# Design review: a minibinder for a Staphylococcus ORF6C domain-containing protein

The target is an ORF6C domain-containing protein from Staphylococcus.

Target sequence: MSNQVIDLNKAQMEQMVTQANSIYQMYNEISDMKEEIIEVKNIAVQTNARTEERLEKIENSYPMLDTEADRLQSIATIKARQFTKEFFKENVSNELFSRKFGHLISGVYKMVKKEFHVRKYTLVRHVEAEKAIAFVESLTLNDLPKNYLRLTDTQKDTAARHGDYGILERLG

Starting binder: SRRARRRALRRRLRELRRELRRHRRLFRRRERRRARRRAAGLSGEEEEEDEEEEDEDLGEEARLKYMIEMVEEALQ

Predicted starting complex, target first:
């Protein structure tokens, strides 16, 4: 047999082995890259979840917007006016009406502070603003603490000074 | 007369607005005092007293705003 033919076949076989080894190395590198991509995806998902959780904590902790507080105040004003009319059941002097109105709206705010566990009605959390408005809309006069359902000494004095004598006799 | 009534209402409106501004200054001053008292520490009884004072301040502000609205509506 010719030595040239044997040498060529041997070189081709060595080249095939070298190529196979390179392919195996490339496969391992691709496999390693796949694992790294999966790890990076998992980290990104975990980071996004942590970021969303922190954003929710921030959103859940800050108070009502000024516009939301204005809406709550508007509804409380409407309710307190209705409660004042319901409390007296008859016409009274503007001065007596305004004093009881101020008393009753502070009672509405006290109910909001109790229901939402805040020191001031403007500190209701933004995420609970609609619940607070609905709560005020659902209030009735008899839901207020009992001290708001009586005339105060100042209100009795106001009634006497402005001629609301029927009120003094009935509610005094 | 209609003119005399409107003049009286405008005078009343100016008076109420002055009262509201005065009350708001007092409210802010009392609010700062209550905040200092809370920071220094309060008994439960002192805390209830400060809450009642704050409720009265809010009620008085609402009363003055209500009276202003009534006079403004009467002038329209």
């Amino acid at each position: 047999m010719s030595n040239q033919v044997i040498d060529l076949n041997k070189a081709q076989m060595e080249q095939m082995v070298t190529q196979a080894n390179s392919i195996y190395q490339m496969y391992n590198e691709i496999s390693d890259m796949k694992e790294e991509i999966i790890e990076v995806k998992n980290i990104a998902v975990q980071t996004n979840a942590r970021t969303e959780e922190r954003l929710e904590k921030i959103e859940n902790s800050y108070p009502m917007l000024d516009t939301e507080a204005d809406r709550l105040q508007s509804i409380a004003t409407i309710k307190a006016r209705q409660f004042t009319k319901e409390f007296f059941k008859e016409n009274v002097s503007n001065e007596l009406f305004s004093r009881k109105f101020g008393h009753l709206i502070s009672g509405v705010y006290k109910m909001v502070k109790k229901e939402f566990h805040v020191r001031k009605y403007t500190l209701v959390r933004h995420v609970e603003a609609e619940k607070a408005i609905a709560f005020v809309e659902s209030l009735t006069l008899n839901d207020l603490p009992k001290n708001y359902l009586r005339l105060t000494d100042t209100q009795k004095d106001t009634a006497a000074r402005h001629g609301d004598y029927g009120i003094l006799e009935r509610l005094g | 007369s209609r003119r005399a009534r409107r003049r009286a209402l405008r005078r009343r409106l100016r008076e109420l607005r002055r009262e509201l501004r005065r009350h708001r200054r007092l409210f802010r001053r009392r609010e700062r005092r209550r905040a200092r008292r809370r920071a220094a520490g309060l008994s439960g009884e002192e805390e209830e007293e400060d809450e009642e004072e704050e409720d009265e301040d809010l009620g008085e502000e609402a009363r003055l705003k209500y009276m202003i609205e009534m006079v403004e509506e009467a002038l329209q």

All structures and binding outcomes here are computed predictions, not measurements.

## Candidate 1: R63N

The starting binder is the first incumbent. Its R63, in helix 2, rests against target S98 and R99, close to the latter's positive charge. Replacing it with asparagine pushes predicted binding sharply downward.

N63 hydrogen-bonds to target R81 and meets F101, and the binder shifts, losing contacts with target R119 and K120 while gaining others at S106 and Y109. A short side chain probably cannot hold the original position. The incumbent stays.

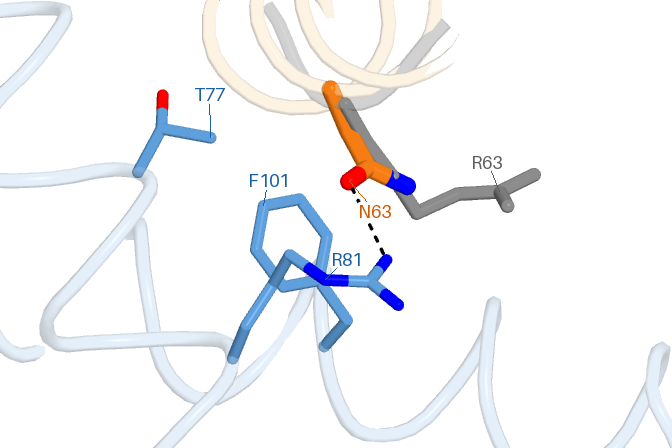
R63N near target T77, R81 and F101, with the old binder overlaid on the new pose, the old side chain gray, the new one orange and target residues blue. The close-ups each come from a single predicted structure, whose polar contacts are dashed; the discussion ignores those that don't recur across predictions.

## Candidate 2: R63F

Phenylalanine replaces the same binder arginine beside target S98 and R99. The predicted outcome for engagement of the target is a loss, so R63 remains.

F63 keeps both neighbors and adds target E95. Binder E60 and M70 gain contacts, but binder A62 leaves target I105. The ring seems to supply bulk without reproducing arginine's fit.

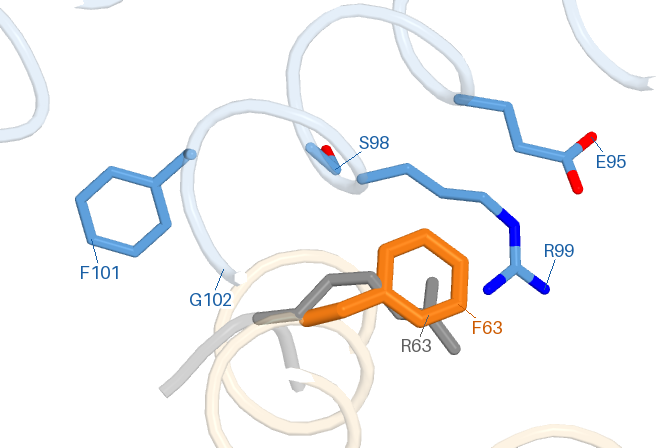
R63F among target E95, S98, R99, F101 and G102.

## Candidate 3: G59A

Binder G59, in helix 2, only grazes target G102 and S106. Alanine here weakens predicted binding and is not kept.

The added methyl presses on target G102, and binder A62 again loses target I105. Glycine may be what lets the two helices sit close together.

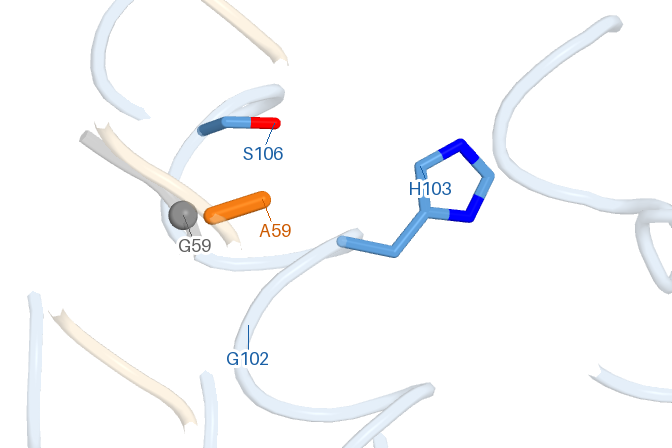
G59A opposite target G102, H103 and S106.

## Candidate 4: D57L

Binder D57, in helix 2, makes no lasting contact with the target. With leucine in its place, the binder is expected to track the incumbent closely.

L57 finds no partner either, which probably explains why losing the charge matters so little. D57 is retained.

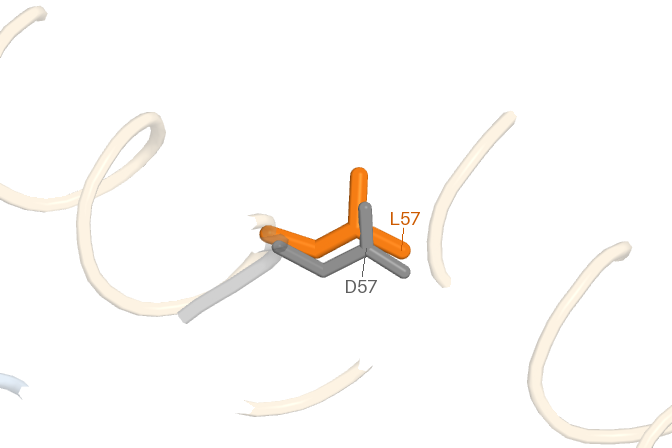
D57L, with no target residue near enough to draw.

## Candidate 5: E69S

Binder E69, in helix 2, forms a salt bridge with target R81. After replacement with serine, the modeled interface is plausibly as stable as before.

S69 gives up the bridge and gains no steady contact, suggesting that this ion pair contributes little. The incumbent stands.

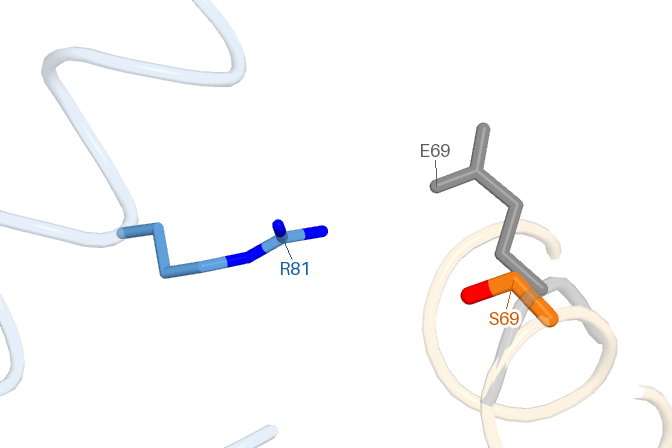
E69S beside target R81.

## Candidate 6: E51M

Binder E51, in helix 2, has no consistent partner on the target. The modeled complex suggests that methionine here tightens binding relative to the incumbent.

M51 lies against target R119 and makes a backbone hydrogen bond with target K113, although binder D55 loses its salt bridge to target K110. A flexible, nonpolar side chain may suit the hydrocarbon stretch of that arginine. This candidate becomes the incumbent.

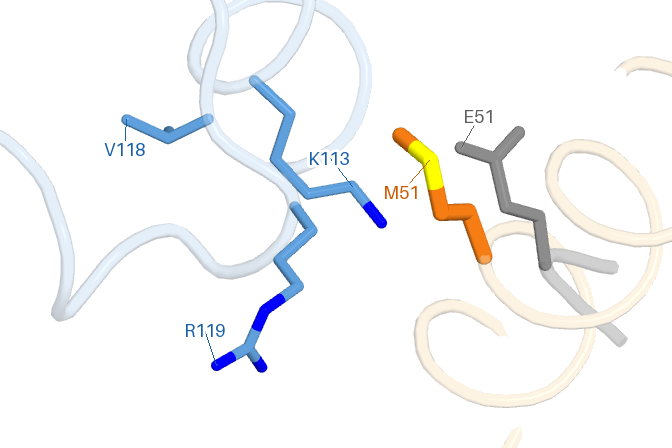
E51M near target K113, V118 and R119.

## Candidate 7: D55R

Binder D55, in helix 2, now forms a salt bridge with target K113. Reversing its charge with arginine drives predicted binding far downward.

No reliable binding arrangement emerges, so new contacts cannot be assigned. A long cation is probably both crowded and repelled near target K110 and K113. The replacement is dropped.

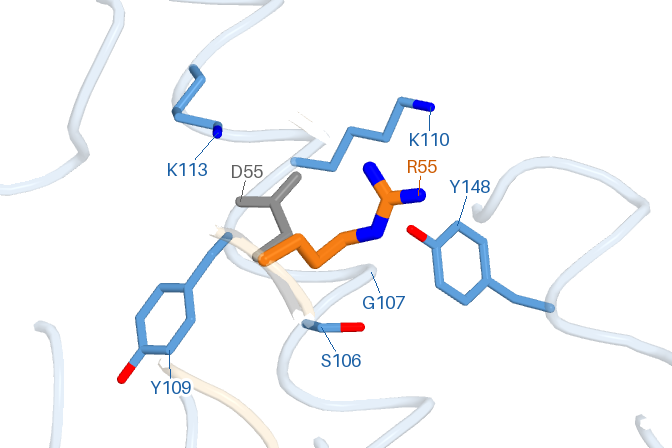
D55R overlaid on the earlier design's pose, near target S106, Y109, K110, K113 and Y148.

## Candidate 8: E54Q

Binder E54, in helix 2, leans on target K120. The predicted outcome of a glutamine replacement is essentially no change in engagement.

Q54 hydrogen-bonds to target K113 instead, apparently trading one contact for another of similar worth. The incumbent keeps E54.

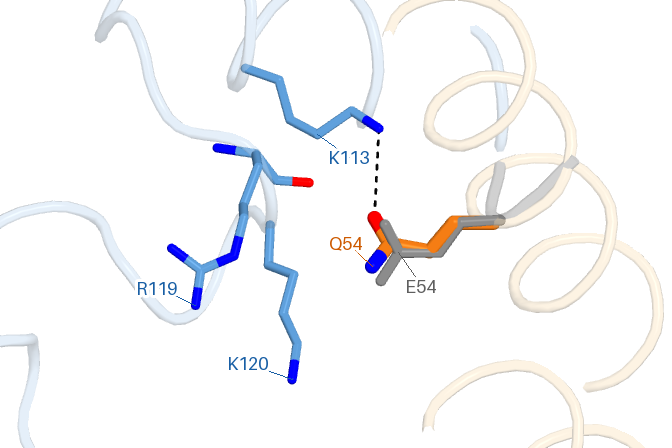
E54Q with target K113, R119 and K120.

## Candidate 9: M51D

Binder M51 contacts target R119 and has a backbone hydrogen bond with K113. Aspartate at this position weakens computed binding.

D51 only brushes those residues, and salt bridges from binder R12 to target E95 and from binder E52 to target K110 disappear. Neither acid engages this basic patch well, so nonpolar contact seems more useful here than opposite charge. M51 is carried forward.

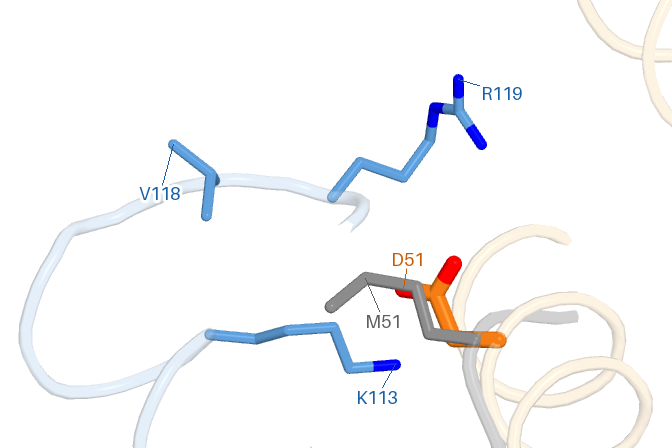
M51D near target K113, V118 and R119.

## Candidate 10: R63L

Leucine replaces binder R63, which sits against target S98 and R99. As long as R63L is included, the binder is expected to underperform the incumbent by a wide margin.

The candidate cannot be placed on the target with confidence. Leucine favors helices but may lack the reach this site needs. R63 stays.

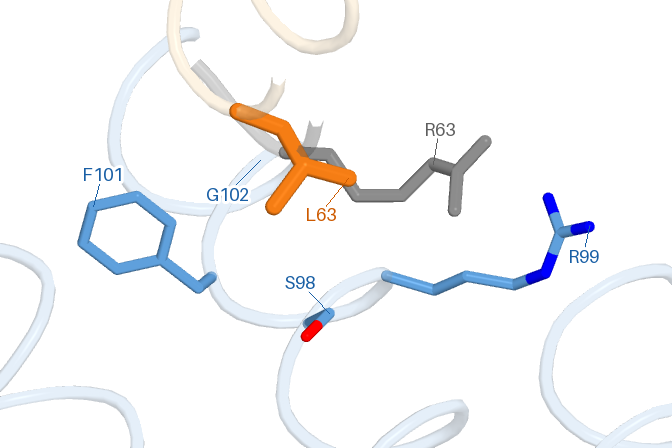
R63L with target S98, R99, F101 and G102.

## Candidate 11: Y66F

Binder Y66, in helix 2, nestles among target R81, F97, S98 and F101. After phenylalanine removes its hydroxyl, the predicted interface is plausibly just as stable.

F66 touches the same residues, which suggests that the ring does the work. The incumbent retains tyrosine.

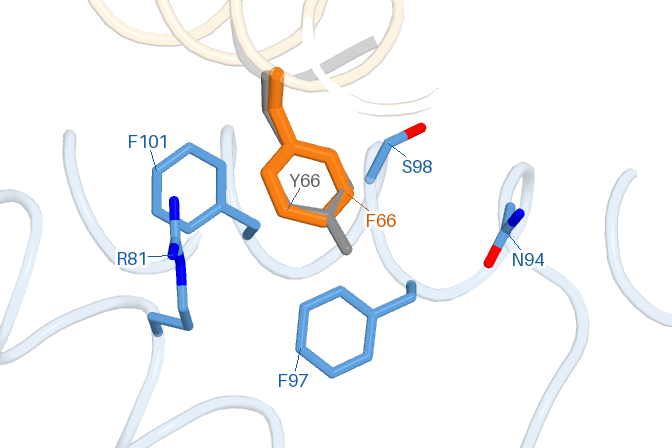
Y66F among target R81, N94, F97, S98 and F101.

## Candidate 12: Y66R

Arginine replaces binder Y66 in the patch formed by target R81, F97, S98 and F101. The modeling suggests that this greatly loosens binding compared with the incumbent.

No dependable pose results. The likely cost is the loss of aromatic packing, compounded by a positive charge beside target R81. Y66 remains.

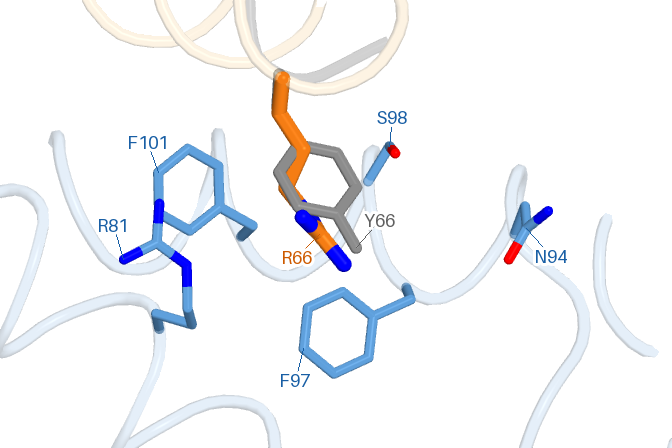
Y66R with target R81, N94, F97, S98 and F101.

## Candidate 13: R63Y

Tyrosine takes the place of binder R63 against target S98 and R99. Basically, it pushes predicted binding downward, and the incumbent holds.

Y63 keeps those neighbors and both touches and hydrogen-bonds to target E95. Binder E60 and M70 gain contacts, as with phenylalanine, but binder R12 loses its bridge to target E95, and binder M51 lets go of target K113 and R119. Accommodating a rigid ring may cost more elsewhere than it earns locally.

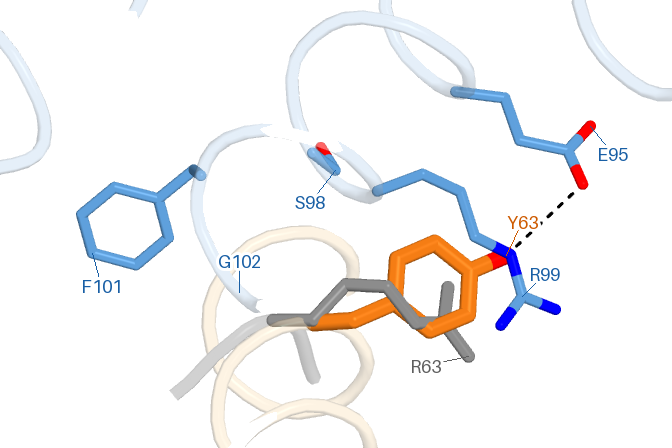
R63Y among target E95, S98, R99, F101 and G102.

## Candidate 14: D55N

Asparagine replaces binder D55, the salt-bridge partner of target K113. The predicted outcome for engagement of the target is an improvement.

N55 hydrogen-bonds to target K113 and fits against S106, K110 and K113, while binder E54 takes over the salt bridge. A compact, neutral amide seems to settle here better than a charged group of either sign. D55N joins E51M in the new incumbent.

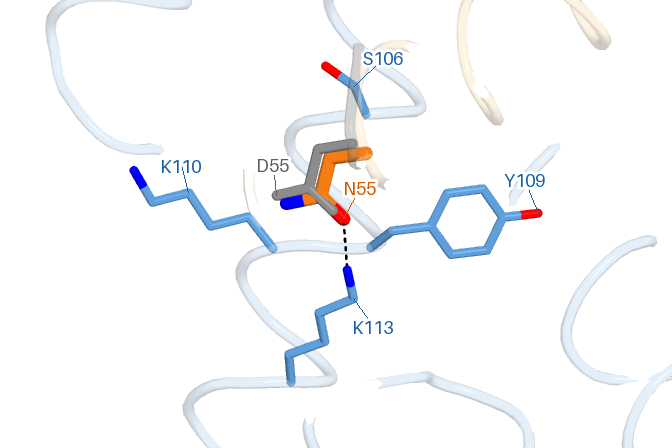
D55N among target S106, Y109, K110 and K113.

## Candidate 15: R34F

Binder R34, in helix 1, has no persistent contact with the target. Phenylalanine here greatly weakens predicted binding and is not adopted.

F34 makes no steady contact either. Binder E54 loses its bridge to target K113 and binder A62 leaves target F101, while binder N55 gains a hydrogen bond to the backbone of target S106. These changes do not readily explain so large a loss; an effect on the binder's own fold is possible.

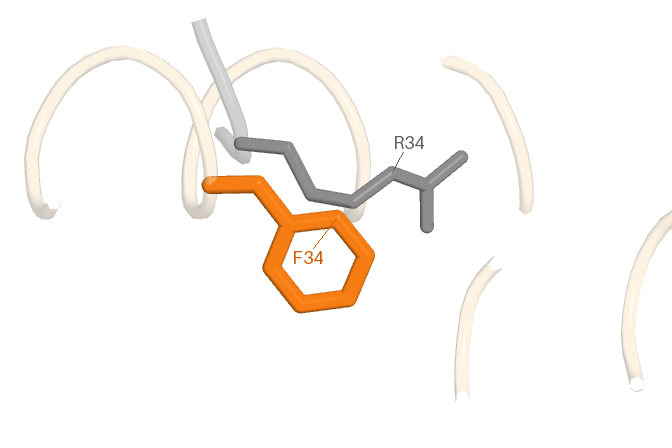
R34F, with no target residue close enough to show.

## Candidate 16: R63I

In the incumbent, binder R63 forms a salt bridge with target E95 as well as lying along S98 and R99. With isoleucine there, the binder is expected to fall far short of the incumbent.

Its placement on the target becomes uncertain. Isoleucine cannot form the bridge and, like asparagine and leucine, is probably too short for the site. R63 is kept.

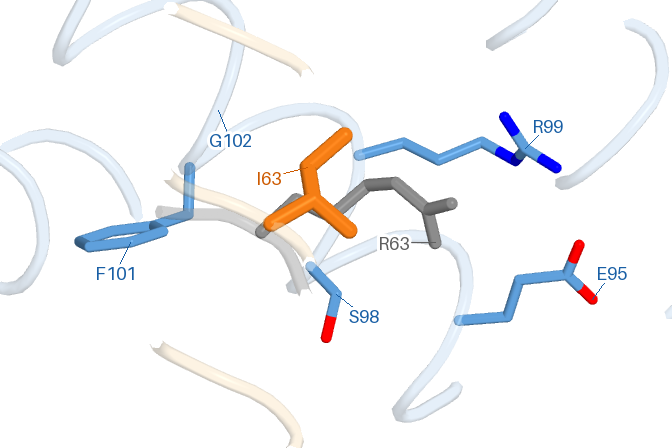
R63I with target E95, S98, R99, F101 and G102.

## The resulting design: E51M and D55N

The best design carries E51M and D55N. It is predicted to bind far better than the starting binder, and its interface is modeled with confidence.

Final binder: SRRARRRALRRRLRELRRELRRHRRLFRRRERRRARRRAAGLSGEEEEEDMEEENEDLGEEARLKYMIEMVEEALQ

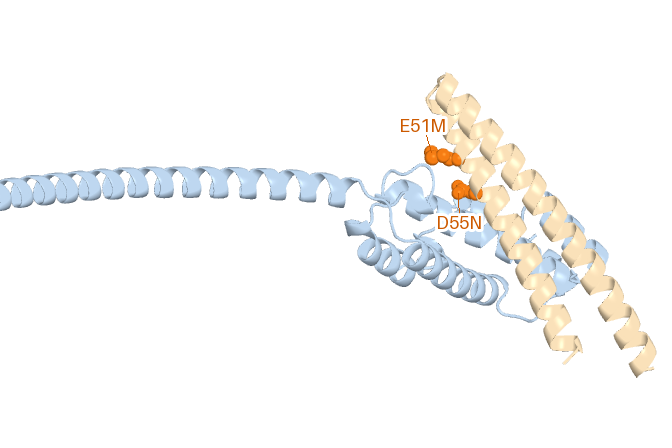
The whole final complex, with the target pale blue, the binder pale orange and the E51M and D55N side chains as orange spheres.

## What this target wants from a binder

The predictions favor an interface carried mainly by binder helix 2. Position 63 prefers arginine, which reaches target E95, S98 and R99 despite the nearby like charge; aromatic replacements do worse, and the shorter ones tried do far worse. Position 66 favors an aromatic ring, tyrosine or phenylalanine, against target F97 and F101. Glycine is preferred to alanine at 59, opposite target G102.

Around target K110, K113 and R119, the predictions favor close fit over simple charge matching, with methionine at binder position 51 and asparagine at 55. Binder positions 54, 57 and 69 tolerate the replacements tried. Binder R12, E31, R38, E52, L58, A62 and M67 also contact the target, but their importance is untested. The predictions argue against acids at binder position 51, arginine at 55 or 66, and phenylalanine at 34, even though that position has no steady contact with the target.